# A minibinder against a DUF995 domain-containing protein

On this DUF995 domain-containing protein from Alphaproteobacteria, the binder covers a patch of strands bearing phenylalanine, methionine and cysteine, bordered by loops, a helix and scattered charges.

Target sequence: MKIMALAALLCAAAPALADETLGEEGFRSIAEGYTLYFERDGQFYGAEQYLKGNRSRWMDGSGTCQEGRWFEMNGALCFTYEGNPAAQCWQVIRRDGEIFVRSERDPDGLGELHMSGRDARPLNCPGPRIGV

Starting binder, 93 residues: NLDEEEKARLLKGLARIIFADPDNLEAAVKDNADEIKAAFRRLRKLGDTLPEIAASILGIHQDENGIDDDKDLRAAFQEAMRPVMQDLREEAQ

Predicted structure:
């Protein structure tokens, strides 16, 4: 009498990769000491250099630089820049091994920026350090 | 832009009210809760989110006083604001 072993086919559905939102310390671990480069729709959007003490320097697509501060506020990472009293707050999201940033004003993520790279090079901003 | 000028005036006014005495943030927020919420509602109509408004207020105080990263001040500010922020979140529902 032959016993036929019926192999149970276990369809282990791979868990869907959930987005991970980074807090202040999680973001600091990837950003401090680096310049982060951002794209929107595959086009260069800007770069931000991260310094000690939650300081930053933003360079937009035109090459204009702004000095900034950043910190966590109410679950978002918020950035304030010299000359502009209104903050900009973002969710920093790890998705499929990549970093995206989503504006607090766009919770559906339609205008997400993609962190396309980083390096340890300072931004090459024009002019001396005026107002430091 | 008239909207950006109004935002700046509202945010600076909020910073003056809340940070009049940085050692007494909770009392300042409690004693001025209605005025603070009215300004927040106006700023939201102008396009700012609740976290952005809160961060703007703190940032103005830090810039005006030359304060770098101060996690204790930030935590005290967030705690003092918690009841007003909760009320405003519930209004959006």
């Amino acid at each position: 009498m032959k016993i036929m072993a019926l192999a149970a086919l276990l369809c282990a559905a791979a868990p869907a990769l959930a987005d991970e939102t980074l807090g202040e310390e999680g973001f600091r671990s990837i950003a401090e000491g680096y310049t982060l480069y951002f794209e929107r729709d595959g086009q260069f959007y800007g770069a931000e250099q991260y310094l000690k003490g939650n300081r930053s320097r933003w360079m937009d697509g035109s090459g204009t630089c702004q000095e900034g501060r950043w910190f966590e506020m109410n679950g978002a990472l918020c950035f304030t820049y010299e000359g502009n009293p209104a903050a900009q707050c973002w969710q920093v999201i790890r998705r499929d091994g990549e970093i995206f940033v989503r504006s607090e004003r766009d919770p559906d993520g339609l205008g997400e920026l993609h962190m396309s790279g980083r390096d340890a090079r300072p931004l090459n901003c024009p002019g001396p350090r005026i107002g430091v | 832009n008239l909207d950006e000028e109004e935002k700046a005036r509202l945010l600076k006014g909020l910073a003056r009210i809340i940070f009049a005495d940085p050692d007494n943030l909770e009392a300042a927020v409690k004693d001025n809760a209605d005025e603070i919420k009215a300004a927040f509602r106006r700023l939201r109509k102008l396009g700012d989110t609740l976290p952005e408004i809160a961060a703007s207020i703190l940032g103005i105080h830090q810039d005006e006083n030359g304060i770098d990263d101060d996690k204790d001040l930030r935590a005290a500010f967030q705690e003092a604001m918690r009841p007003v922020m909760q009320d405003l979140r519930e209004e959006a529902q």

The binder's third helix lies across target F71, M73 and C78, with its fourth helix alongside. The loop before the third helix meets target R105, and the loop after it meets target R55 and R69.

Nothing here is measured: the structures and every outcome are computed predictions. Each mutant is made from, and compared with, the best design so far, called the template.

## D48E/G66D

In the binder's loops, D48 forms a salt bridge with target R105, while G66 has no steady contact. The predicted effect of D48E/G66D is a probable improvement.

E48 keeps the bridge, and D66 pairs with target R55 and R69. Added charge complementarity is a plausible reason, although neither mutation is tested alone. Both are carried forward in the new template.

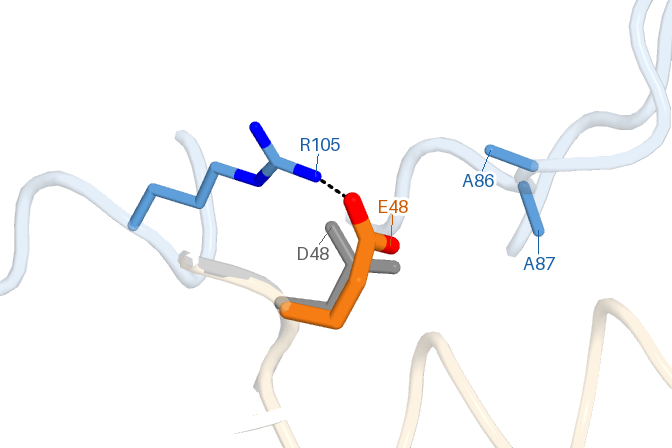
D48E beside target A86, A87 and R105, with the old side chain gray, the new one orange and target residues blue. Dashes in these pictures mark polar contacts in a single prediction; the text follows the consensus of the predictions, so the two can differ.

## Q62I/D66P

Binder Q62, in the third helix, rests against target R69, and D66 bridges to target R55 and R69. The mutant carrying Q62I/D66P is predicted to underperform the template.

I62 still meets that arginine, but P66 only grazes it, and binder I67 loses its backbone hydrogen bond there. Proline removes a charge and may also distort the loop.

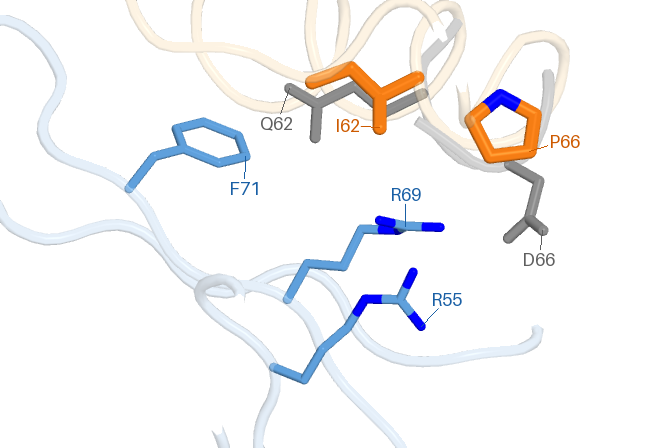
Q62I/D66P with target R55, R69 and F71.

## R74Y/Q86R

In the binder's fourth helix, R74 pairs with target E24 and lies against target F71, while Q86 makes no lasting contact. With R74Y/Q86R in place, the binder is expected to fall behind the template.

Y74 retains the aromatic contact without the salt bridge, and R86 finds no partner. Binder K71 also loses its bridge to target E25. Weaker pairing with these acids is the likely cost.

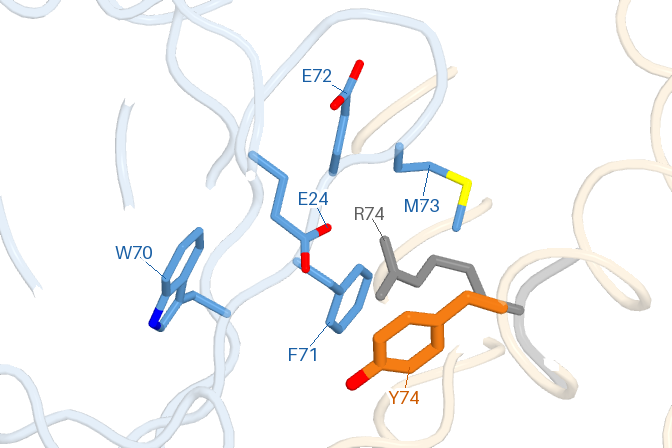
R74Y with target E24, F71 and M73.

## A8N/A55K

Binder A8, in the first helix, brushes target P85, and A55, in the third, nestles against target F71, M73 and C78. In the presence of A8N/A55K, predicted binding appears greatly diminished.

N8 settles against target P85. K55 reaches more residues and hydrogen-bonds to target T80, but binder D66 loses its salt bridges. Forcing a long, charged side chain into a nonpolar patch probably outweighs the added contacts.

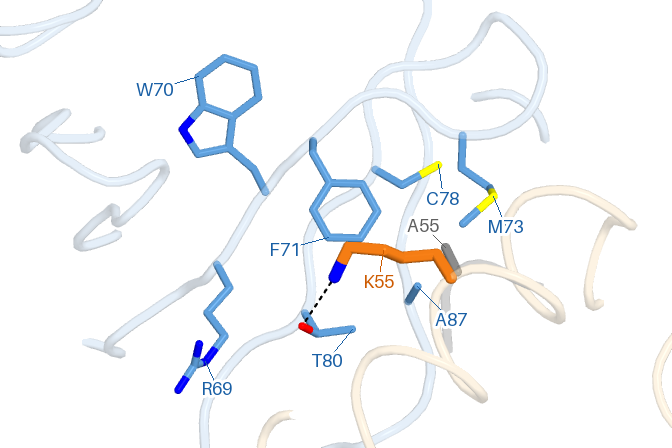
A55K among target F71, M73, C78 and T80.

## A55W/R74K

Binder A55 and R74 both touch target F71, and the arginine also pairs with target E24. For A55W/R74K, the prediction is a probable impairment, and a large one.

The binder cannot be placed reliably, so its new contacts are unknown. Tryptophan may simply be too large for the space alanine occupies, though this mutant alone cannot separate the mutations.

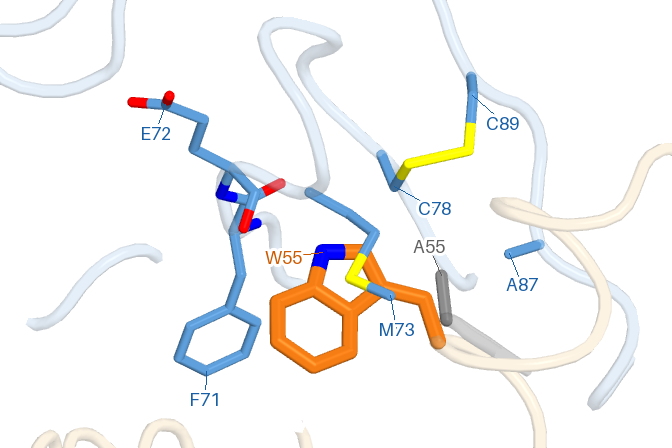
A55W with target F71, M73 and C78.

## K12F/R74K

Binder K12, in the first helix, skims target P85, while R74 engages target E24 and F71. Carrying K12F/R74K, the binder roughly matches the template in modelled binding, and the template stays.

F12 lies against the proline. K74 preserves both interactions and adds a hydrogen bond to the backbone of target E72. Lysine thus seems an adequate substitute, which points to tryptophan as the trouble in A55W/R74K.

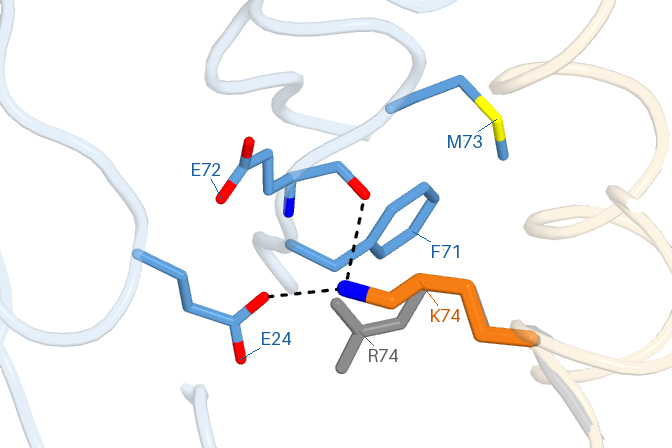
R74K with target E24, F71 and E72.

## E48M/Q78M

Binder E48 pairs with target R105, and Q78, in the fourth helix, leans on target M73. With E48M/Q78M in place, the binder is predicted to underperform the template.

M78 keeps its predecessor's contact, whereas M48 trades the salt bridge for packing against target A86. That nonpolar contact seems a poor replacement for the charge pair.

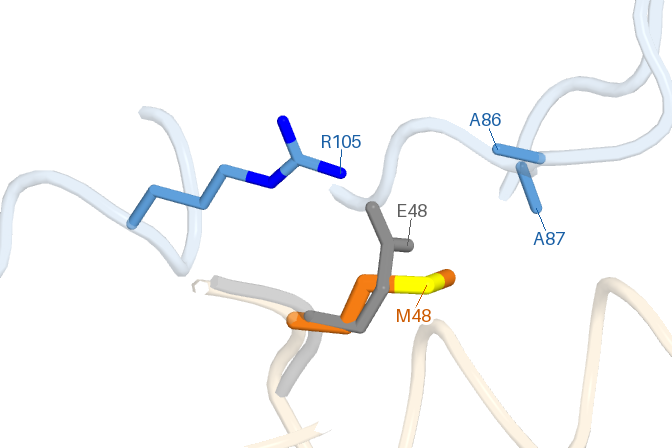
E48M beside target A86, A87 and R105.

## E52Y/D69Y

Binder E52, in the third helix, touches target Q88, hydrogen-bonds to the target C89 backbone and pairs with target R105. Binder D69, in a loop, meets target G53 and N54, near the like charge of target E24. With E52Y/D69Y present, computed binding appears sharply reduced.

Both tyrosines pack and hydrogen-bond extensively, but the salt bridge disappears and binder T49 loses contact with target E104 and R105. Bulk at position 52 may displace the neighbouring loop, though D69Y could contribute.

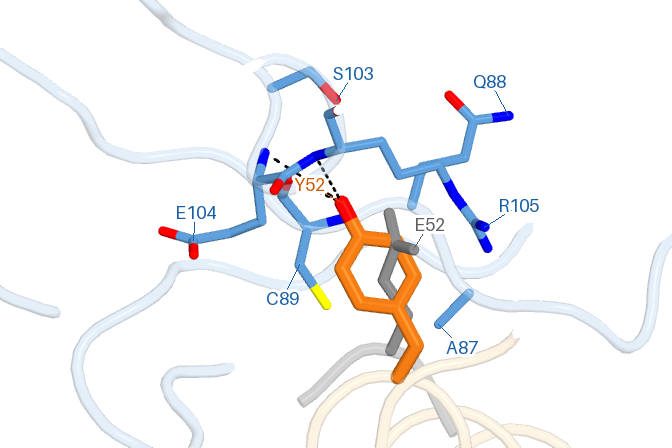
E52Y with target Q88, C89, E104 and R105.

## A54W/I60V

In the binder's third helix, A54 contacts target M73 and I60 contacts target P85. A54W/I60V is computed to be a probable impairment.

W54 extends to target N74 and V60 still reaches the proline, while binder T49 slips off target R105. These modest changes do not clearly explain the result.

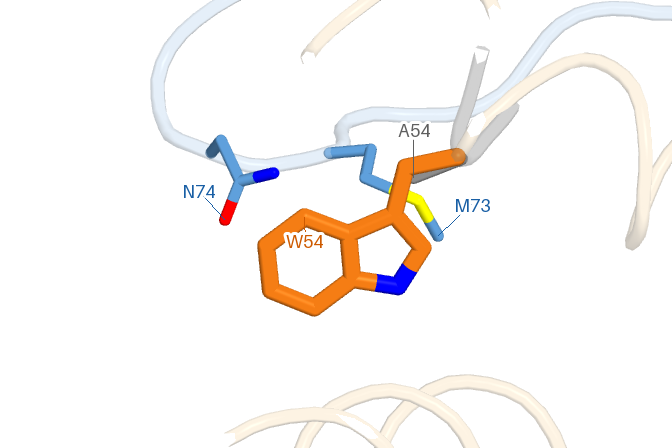
A54W beside target M73 and N74.

## L11Q/A55G

Binder L11, in the first helix, covers target P85 and A86, and A55 sits on the central nonpolar patch. The mutant bearing L11Q/A55G is predicted to bind far less well than the template.

Both new residues make only glancing contact. Glycine removes alanine's methyl group and tends to destabilize helices, while glutamine replaces a hydrophobic surface with a polar one. Lost packing at either site could be responsible.

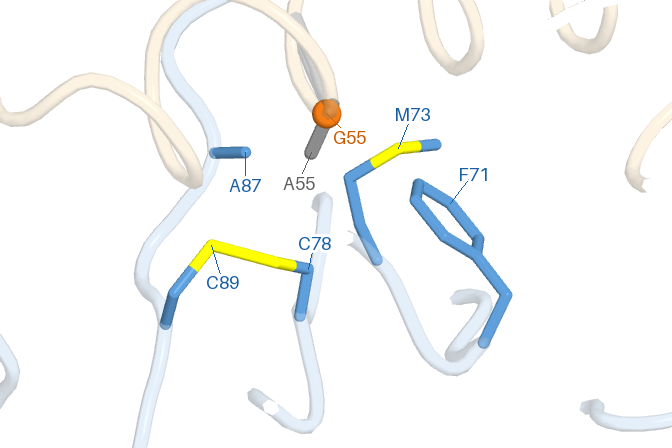
A55G with target F71, M73 and C78.

## I67V/R74F

Binder I67 hydrogen-bonds to target R69 through its loop backbone, and R74 meets target E24 and F71. With I67V/R74F, the binder is expected to trail the template.

V67 keeps the backbone bond. F74 touches target F71 but cannot form a salt bridge, and binder A54 and A55 lose contact with target M73. As with tyrosine, a ring apparently cannot replace the positive charge.

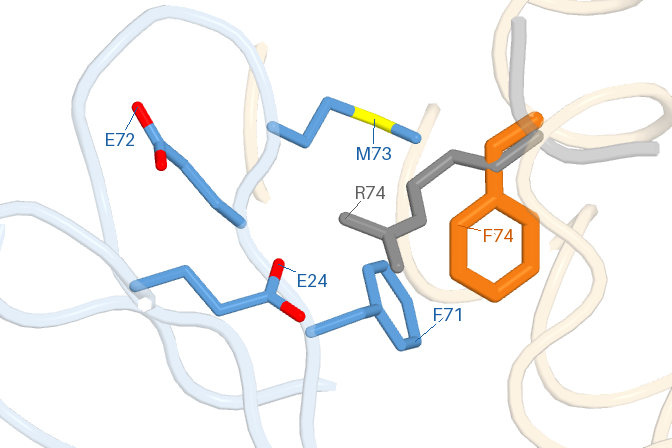
R74F with target E24, F71 and M73.

## A55M/I60H

Binder A55 fits against target F71, M73 and C78, and I60 against target P85. In the presence of A55M/I60H, modelled binding appears much weaker.

No dependable arrangement of the complex emerges, so contacts offer no explanation. Crowding at position 55 would agree with the lysine and tryptophan mutants, but the histidine may also matter.

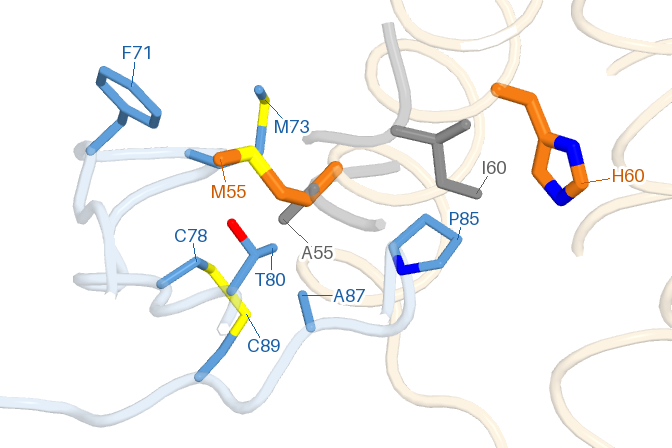
A55M/I60H with target F71, M73, C78 and P85.

## E52D/D66V

Binder E52 lies along target Q88, C89 and R105, while D66 pairs with target R55 and R69. The predicted effect of E52D/D66V is a probable impairment.

D52 retains the hydrogen bond and salt bridge but loses glutamate's packing, and V66 hardly reaches its arginines. The shorter acid, the lost loop charge or both may account for the decline.

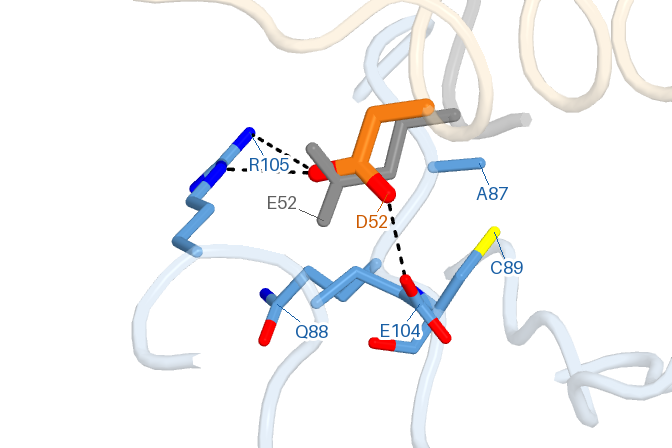
E52D with target Q88, C89 and R105.

## E48P/R74D

Binder E48 and R74 form salt bridges with target R105 and E24, respectively. The binder carrying E48P/R74D falls short of the template in predicted binding.

Both bridges vanish, leaving only faint contacts. D74 also brings a negative charge toward the target's acidic helix, so poorer electrostatic matching is a reasonable inference.

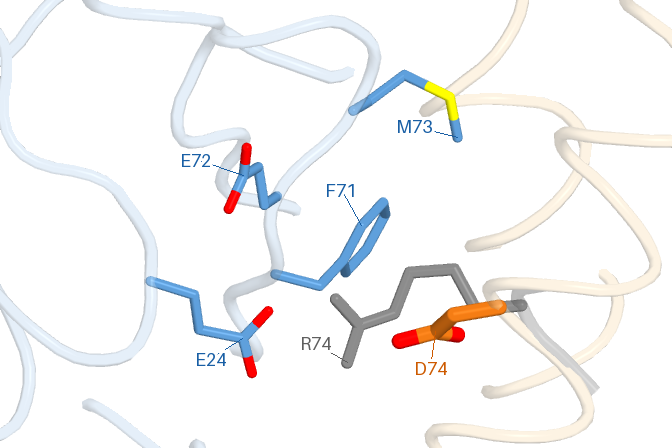
R74D with target E24, F71 and E72.

## S56F/D68L

Binder S56, in the third helix, hydrogen-bonds to the backbone of target P85 and A87. In the following loop, binder D68 pairs with target R55 and R69. With S56F/D68L in place, the binder is predicted to fall far below the template.

F56 rests on target A86 without those hydrogen bonds, and L68 has no stable partner. Contacts elsewhere change too, suggesting that the binder shifts when these polar anchors go.

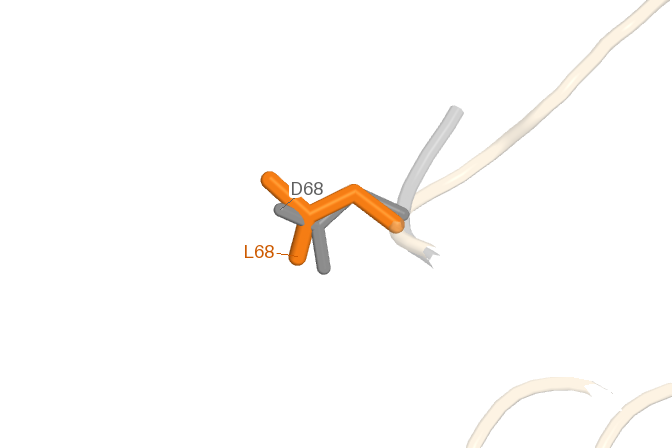
D68L, with the old binder laid onto the new pose and no target residue near enough to draw.

## E52V/A55V

A helical turn apart, binder E52 engages target Q88, C89 and R105, and A55 meets the nonpolar patch. With E52V/A55V present, predicted binding appears severely diminished.

V52 keeps only packing against target C89. V55 holds the patch and adds target A87, but binder L11, T49 and D66 lose contacts. Lost polar bonds and the awkward fit of branched valines in a helix may both contribute.

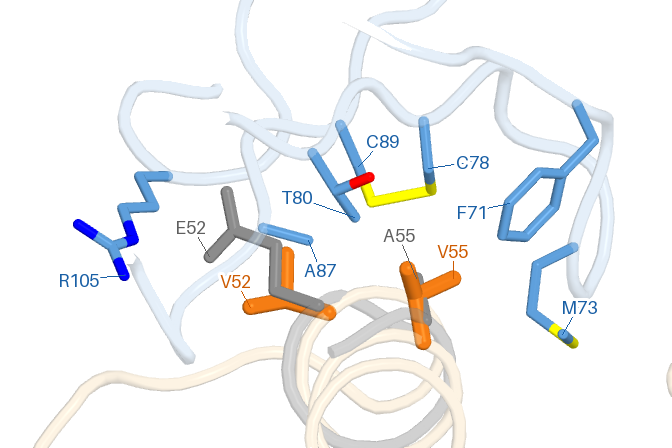
E52V/A55V with target F71, M73, C89 and R105.

## E52T/R74V

Binder E52 pairs with target R105, and binder R74 with target E24. E52T/R74V is modelled as a probable impairment.

T52 merely rests against target C89, and V74 scarcely reaches target E72. These short, neutral side chains presumably lack both the reach and the charge that the sites favor.

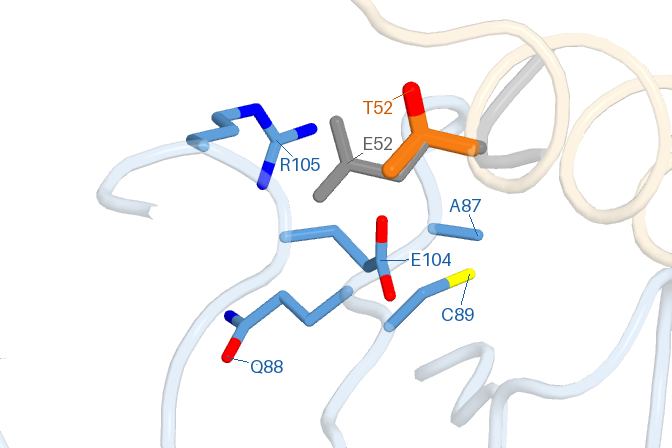
E52T with target Q88, C89 and R105.

## P51N/G59A

In the binder's third helix, P51 lightly contacts target residues including N74 and E104, and G59 just reaches target F71 and T80. The mutant carrying P51N/G59A is predicted to outperform the template, and replaces it.

N51 hydrogen-bonds to target N74 and E104, while A59 packs against target F71 and T80. Binder T49 and Q78 gain hydrogen bonds to target E104 and N74, respectively. The polar network, the added methyl group or both apparently outweigh the loss of binder D66's salt bridges.

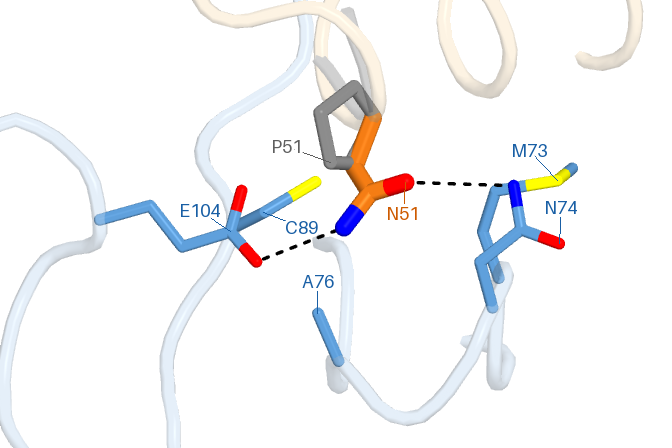
P51N with target M73, N74 and E104.

## What the target favors

The best design carries D48E/P51N/G59A/G66D. It is predicted to bind better than the starting binder, with a confidently modelled interface.

Final sequence: NLDEEEKARLLKGLARIIFADPDNLEAAVKDNADEIKAAFRRLRKLGETLNEIAASILAIHQDENDIDDDKDLRAAFQEAMRPVMQDLREEAQ

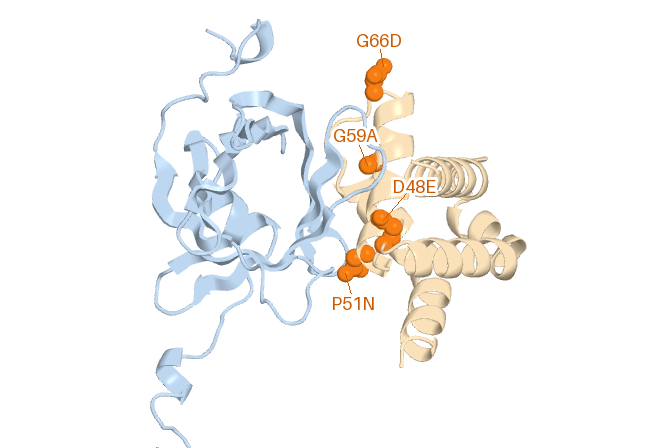
The final complex, with the target pale blue, the binder pale orange and side chains that differ from the start as orange spheres.

The predictions favor a closely fitting helix over target F71, M73 and C78, built from binder A54, A55, L58 and A59 and supported by binder F77. Alanine looks best suited to position 55: every mutant that enlarges or removes its side chain fares far worse, although each also carries another mutation.

Around this centre, they favor matched polar groups. Binder position 52 suits glutamate, which combines packing, a bond to the target C89 backbone and a bridge to target R105. Position 48 suits an acid facing the same arginine, and position 74 suits arginine or lysine facing target E24. Binder N51 and S56 supply compact hydrogen-bonding groups. An acidic loop, including binder D68, suits target R55 and R69, though the bridges from binder D66 appear dispensable in the final design.

The predictions argue against replacing these polar partners with hydrophobic residues, putting proline in the contacting loops, or adding bulk to the central helix merely to gain contacts.